Scientist: The surface this nanobody covers is a helical face of a Desulfovibrionaceae fatty acid metabolism regulator protein, where small and aromatic residues lie among charged ones.

The target sequence is: MKRDIILDTAARLFAERGFSNTPTSLLAKEAGVAEGTIFRHFRTKDDIFLTLITNVKNQLIEDIEKYLEVREPENALEKVESVIKSFYVFVKKNHMEFSLIFRDAPTRYCGNSEDFFIQIKEIYAYVTGYLCDSIDEGKLDGSIIADIDAQETADMLMATMVGLVRGMHFGFIEPSDNMLKTVLRNFKKILC

The starting nanobody is: QWQLVESGGGLVQAGGSLRLSCTASGFSLILYRSGWYRQTAGNEREWVAFIYFAGTTKYADSVKGRFTISRDNAKNTVYLQMNSLKPEDTAVYYCATQLHGFPELSSWGQGTPVTVSS

The predicted pose of the binder on its target:
């Protein structure tokens, strides 16, 4: 219970103020706990941040896997669309945690431990690997055109989704079903 | 801390079966492409079977229909069920993982020997 309150409070403060601008004393005050309570649950402020990123990664995987299980795509193109859609829904649900990853993450992680970088790499690799595998499957099942590069196309799709996430975070892009439908329709024309 | 632990190898008569297991610790197998390679003396390692993110499986032609790869995400374990074994399947079997796009995050097990006698 107190551990979860600390994590929820930290996600909000880190998203609003940045990791470096959120001392543990402020975190304790906002969470309604003594600062010693924070250190009973987490060794360092870095451990809190790593836990938040690890939790987001695990939840993303769970949600994508569950969505695909329920959706039961009929072909590989529908699988690609399902991965894109489930990622978008997840980001809407977890926008605070995703701001931690995509706001200033590259600069922050260049100066931090390998553990942070591995979590980010694993998120990227999971999504792009899933897309890449699905595009290759689509070439075989005929739902995706044969003369495109699966890796480059998967990277393009991921870059588009990262751009949408950043745009929604900064308020340049409205997080709506219409934008996602437009993205899916246009990529379908490219893949078919 | 990142470790792959293999088990299930041994000596078996032709026509028999073995089940190889590979349990990961320190990382989650669902995030990685994982599978099995094998190596006979004096030869390069050859892939045998892979399981991908959504559970898609691929097999070498030499083992299709006889070997089945599976994954138990709750146990963080990948399995290779080997049926109708032939003397040609005699090899050291290696569990391996790869992170898509980051080959430096690849891991190998120590290998588990399988001997199939006539």

How should I read the comparisons?

Colleague: Every structure and outcome here is computed from a model of the interface, not measured. Numbering is sequential along each chain and follows no antibody scheme. Each variant is built on the working design, the best so far, and compared with it.

Scientist: What happens with lysine in place of the binder's Phe53, in CDR2, and valine in place of Phe102, in CDR3?

Colleague: Phe53 rests on the target's Gly129 and Tyr130, and Phe102 on its Lys121 and Ala125. The variant comes out far behind in the prediction, with no reliable pose. Losing two rings probably strips away nonpolar contact, though their effects can't be separated.

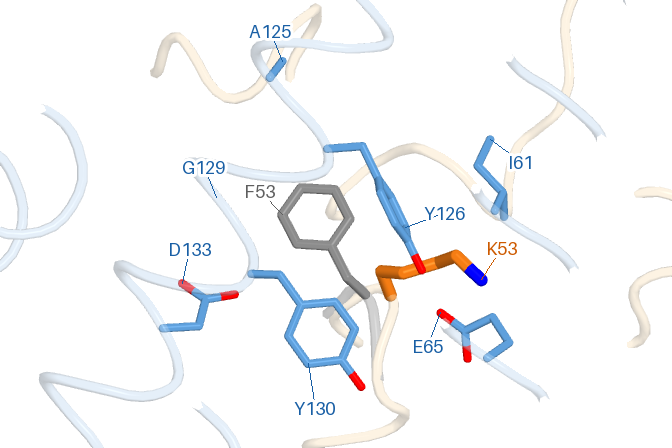
Lysine (orange) in place of Phe53 (gray), overlaid on the earlier pose, with target residues including Gly129 and Tyr130 in blue. Dashes in these pictures mark polar contacts in a single prediction; the text follows the consensus of the predictions, so the two can differ.

Scientist: And tyrosine in place of Leu99, in CDR3?

Colleague: Leu99 sits against the target's Lys121, Glu122 and Ala125. This edit underperforms heavily in silico, leaving the binder's placement uncertain. Leucine may fit this spot more easily than a long, rigid ring.

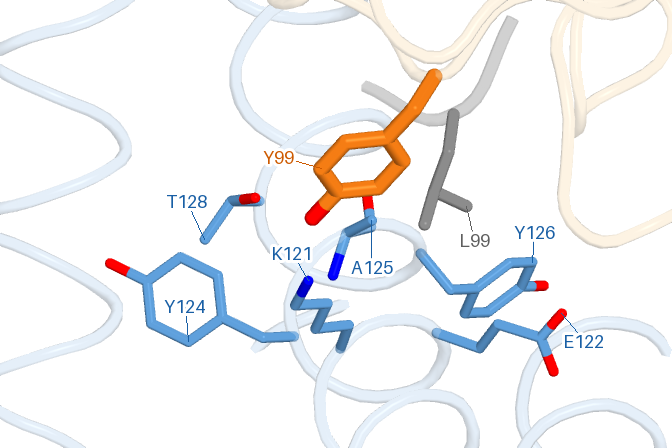
Tyrosine in place of Leu99, overlaid on the earlier pose beside target Lys121, Glu122 and Ala125.

Scientist: What about tyrosine in place of Arg33, in CDR1, with asparagine in place of Tyr52, in CDR2?

Colleague: Both old residues meet the target's Asp133, arginine through a salt bridge and tyrosine through packing. The pair comes out ahead in the prediction and becomes the working design. Each new side chain touches Asp133 and hydrogen-bonds to it. That acid plausibly welcomes donors, but this comparison alone can't credit either edit.

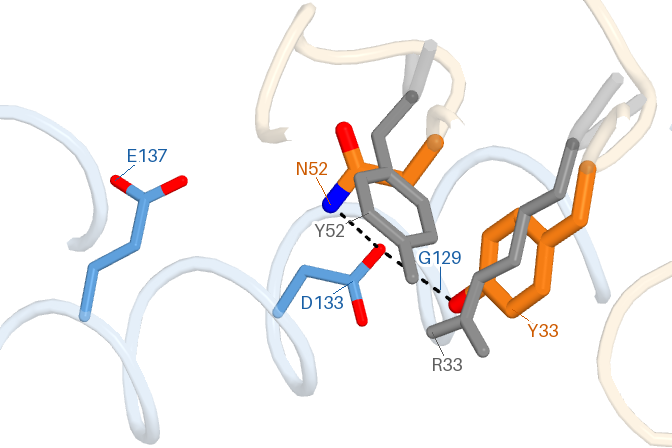
Tyrosine in place of Arg33 and asparagine in place of Tyr52, near target Asp133.

Scientist: Suppose CDR1 takes threonine in place of Tyr32 and phenylalanine in place of Tyr33?

Colleague: Those tyrosines hydrogen-bond to the target's Glu122 and Asp133, respectively. In silico, the variant underperforms by a wide margin and has no dependable pose. Threonine is probably too short to reach, and phenylalanine lacks the hydroxyl.

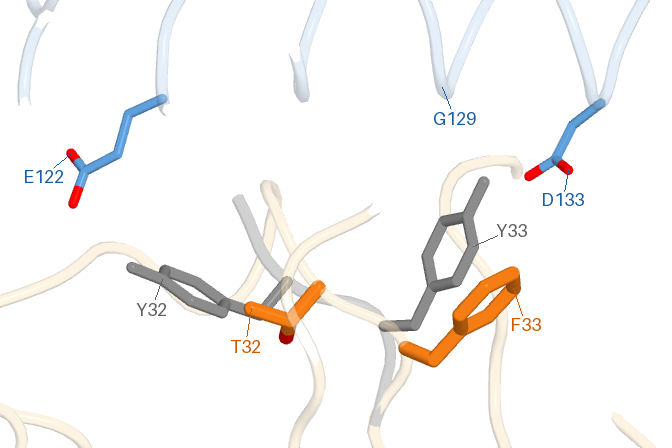
Threonine in place of Tyr32 and phenylalanine in place of Tyr33, with target Glu122 and Asp133.

Scientist: How about glutamine in place of Tyr32, plus aspartate in place of Glu104 in CDR3?

Colleague: Tyr32 lies against the target's Glu122, while Glu104 forms a salt bridge with its Lys121. The prediction puts this variant behind. Neither replacement holds a steady contact, perhaps because both are shorter.

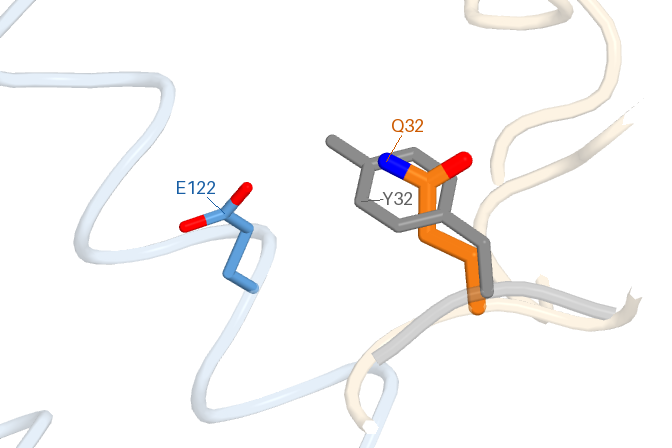
Glutamine in place of Tyr32, beside target Glu122.

Scientist: And arginine in place of Leu31 with alanine in place of Tyr32, both in CDR1?

Colleague: Leu31 nestles among the target's Lys57, Ile61, Glu122 and Tyr126, and Tyr32 bonds to that same glutamate. This pair falls far behind in the prediction, without a trustworthy pose. Arginine may suit the partly nonpolar patch poorly, and alanine gives up both ring and hydroxyl.

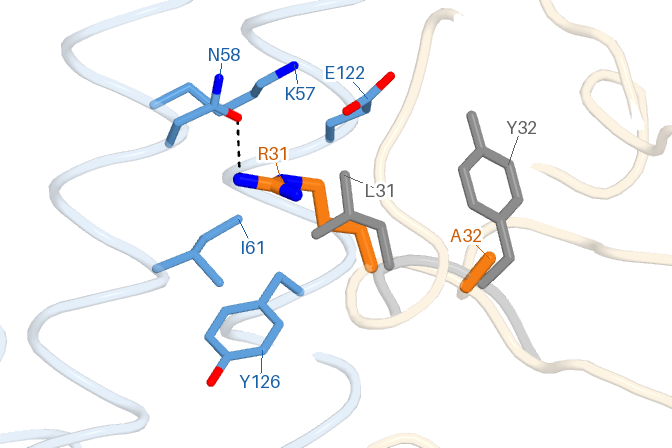
Arginine in place of Leu31 and alanine in place of Tyr32, near target Ile61, Glu122 and Tyr126.

Scientist: What of arginine in place of Tyr32 and histidine in place of Phe53?

Colleague: Tyr32 engages the target's Glu122, and Phe53 now covers its Tyr126, Gly129 and Tyr130. The variant greatly underperforms in silico. No convincing pose emerges, so I can only suggest that an opposite charge near Glu122 doesn't make up for altered ring packing.

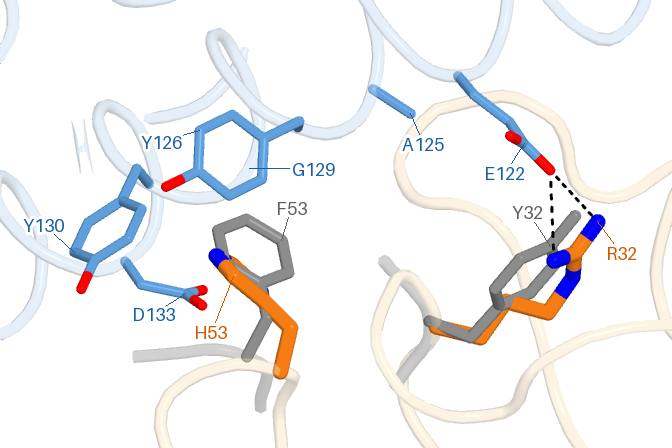
Arginine in place of Tyr32 and histidine in place of Phe53, with target Glu122, Tyr126 and Tyr130.

Scientist: What does arginine in place of Tyr33 do?

Colleague: Tyr33 touches and hydrogen-bonds to the target's Asp133. Arginine outperforms it in silico and is carried forward. The salt bridge returns, suggesting that this acid prefers a charged partner. The working design now differs from the start only by Asn52, so asparagine accounts for the earlier gain.

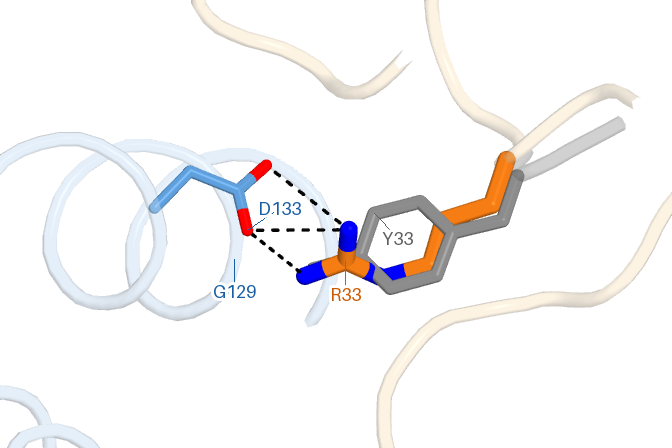
Arginine in place of Tyr33, near target Gly129 and Asp133.

Scientist: And lysine in place of Tyr32 alongside histidine in place of Asn52?

Colleague: The old residues contact the target's Glu122 and Asp133, respectively. Here the prediction leaves the variant far behind and can't place it reliably. Losing the tyrosine may be enough, although histidine might also crowd the aspartate.

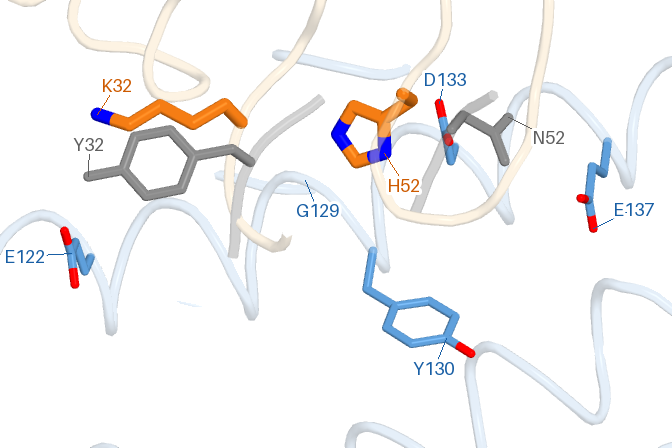
Lysine in place of Tyr32 and histidine in place of Asn52, with target Glu122 and Asp133.

Scientist: What about asparagine in place of Tyr32, alone?

Colleague: Tyr32 gives the target's Glu122 both packing and a hydrogen bond. The single edit underperforms severely in silico. Asparagine makes no lasting contact, which suggests that a polar group is of little use here without tyrosine's reach and shape.

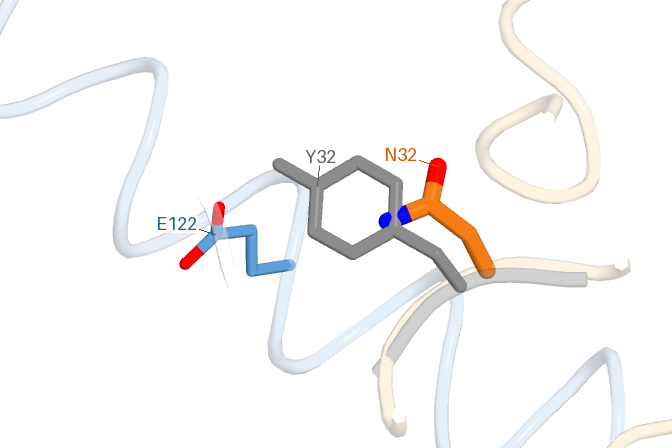
Asparagine in place of Tyr32, beside target Glu122.

Scientist: Suppose we have tyrosine in place of Phe53, and glutamate in place of Leu105 in CDR3?

Colleague: Phe53 covers the target's Tyr126, Gly129 and Tyr130, with a backbone hydrogen bond to its Asp133. Leu105 only grazes the target's Lys121. This variant comes out far ahead in the prediction and becomes the working design.

Tyr53 keeps those contacts and adds the target's Ala125. Glu105 lies against the target's Ile118 and Lys121 and forms a salt bridge with the lysine, despite the like charge of target Glu114 nearby. Broader packing and the new charge pair could both contribute.

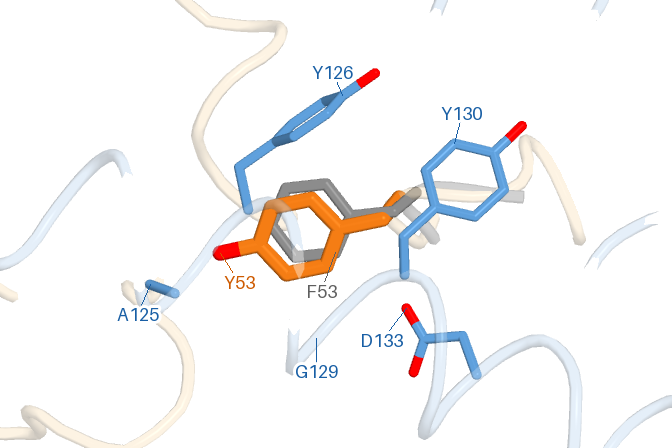
Tyrosine in place of Phe53, with target Ala125, Tyr126, Gly129 and Tyr130.

Scientist: How does glycine in place of Arg33 fare?

Colleague: Arg33 leans on the target's Asp133 and pairs with its charge. Glycine underperforms sharply in silico, with no settled pose. Removing the salt bridge is a likely cause, and added backbone flexibility may matter too.

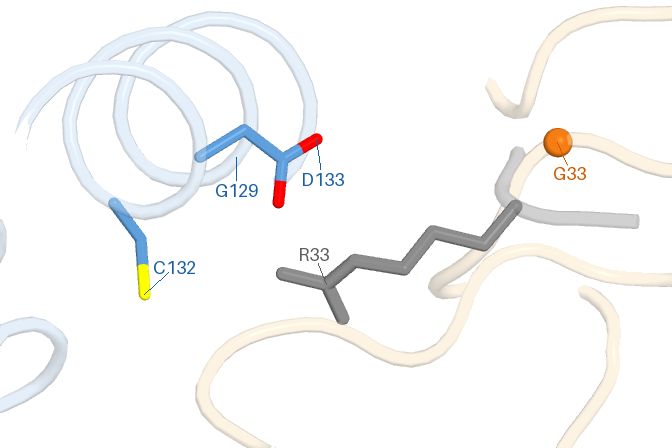
Glycine in place of Arg33, near target Cys132 and Asp133.

Scientist: And tyrosine in place of Ile30, in CDR1, with phenylalanine in place of Tyr53?

Colleague: Ile30 touches the target's Ile61 and Glu65, while Tyr53 spans its patch from Ala125 to Tyr130. The pair lands far behind in the prediction. Tyr30 gains a hydrogen bond to Glu65, but Phe53 retains only the target's Tyr126 and Tyr130, and the binder's Leu31 and Tyr32 lose some packing. The bulkier residue 30 may displace its neighbours, though neither edit is isolated.

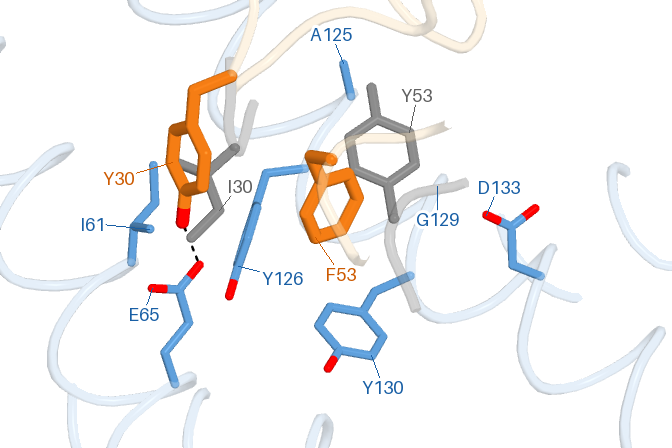
Tyrosine in place of Ile30 and phenylalanine in place of Tyr53, with target Ile61, Glu65, Tyr126 and Tyr130.

Scientist: What about glutamine in place of Tyr53 and leucine in place of Glu105?

Colleague: Tyr53 covers that same patch, and Glu105 meets the target's Ile118 and Lys121. In silico, this variant underperforms greatly. Gln53 hydrogen-bonds to the backbone of the target's Ala125 but loses its Tyr126 and Tyr130, while Leu105 touches Lys121 without a salt bridge. One new bond apparently can't repay those losses.

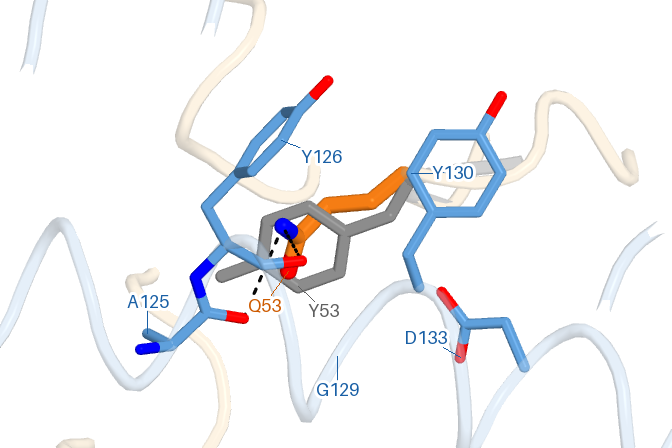
Glutamine in place of Tyr53, near target Ala125, Tyr126 and Tyr130.

Scientist: And arginine in place of Tyr32 with tyrosine in place of Leu99?

Colleague: Both old residues touch the target's Glu122, and Leu99 also meets its Lys121 and Ala125. The variant comes out behind in the prediction. Tyr99 keeps leucine's contacts and hydrogen-bonds to Glu122, so the ring can fit here. However, Arg32 finds no steady partner and the binder's Glu104 loses its salt bridge, which may outweigh that gain.

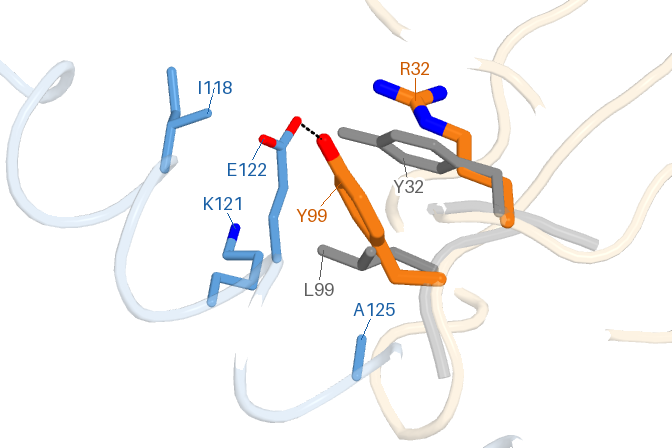
Arginine in place of Tyr32 and tyrosine in place of Leu99, with target Lys121, Glu122 and Ala125.

Scientist: Which design is best overall?

Colleague: The one with asparagine in place of Tyr52, tyrosine in place of Phe53 and glutamate in place of Leu105. It far outperforms the start in silico, and its interface is confidently predicted.

Its sequence is: QWQLVESGGGLVQAGGSLRLSCTASGFSLILYRSGWYRQTAGNEREWVAFINYAGTTKYADSVKGRFTISRDNAKNTVYLQMNSLKPEDTAVYYCATQLHGFPEESSWGQGTPVTVSS

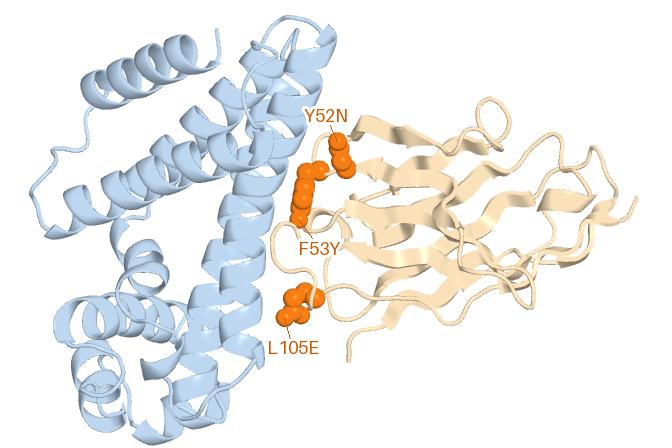
The whole final complex, with the target pale blue, the binder pale orange and side chains differing from the start as orange spheres.

Scientist: So what does this target want from a binder?

Colleague: The predictions favor close packing around the target's small Ala125 and Gly129, with partners for the surrounding charges. On the binder, that means an aromatic ring at 53, best as tyrosine alongside Glu105, and leucine at 99, supported by His100 and Phe102. Tyr32 serves the target's Glu122, Arg33 and a compact Asn52 serve its Asp133, and glutamates at 104 and 105 pair with its Lys121. Aliphatic residues at 30 and 31 cover its Ile61.

Single edits argue against shortening Tyr32, removing Arg33 or enlarging Leu99 to tyrosine. Paired edits warn, less conclusively, against a positive charge at 31 or 32, bulk at 30, and lysine, histidine or glutamine at 53. The predictions also disfavor buying an extra hydrogen bond with existing packing or salt bridges.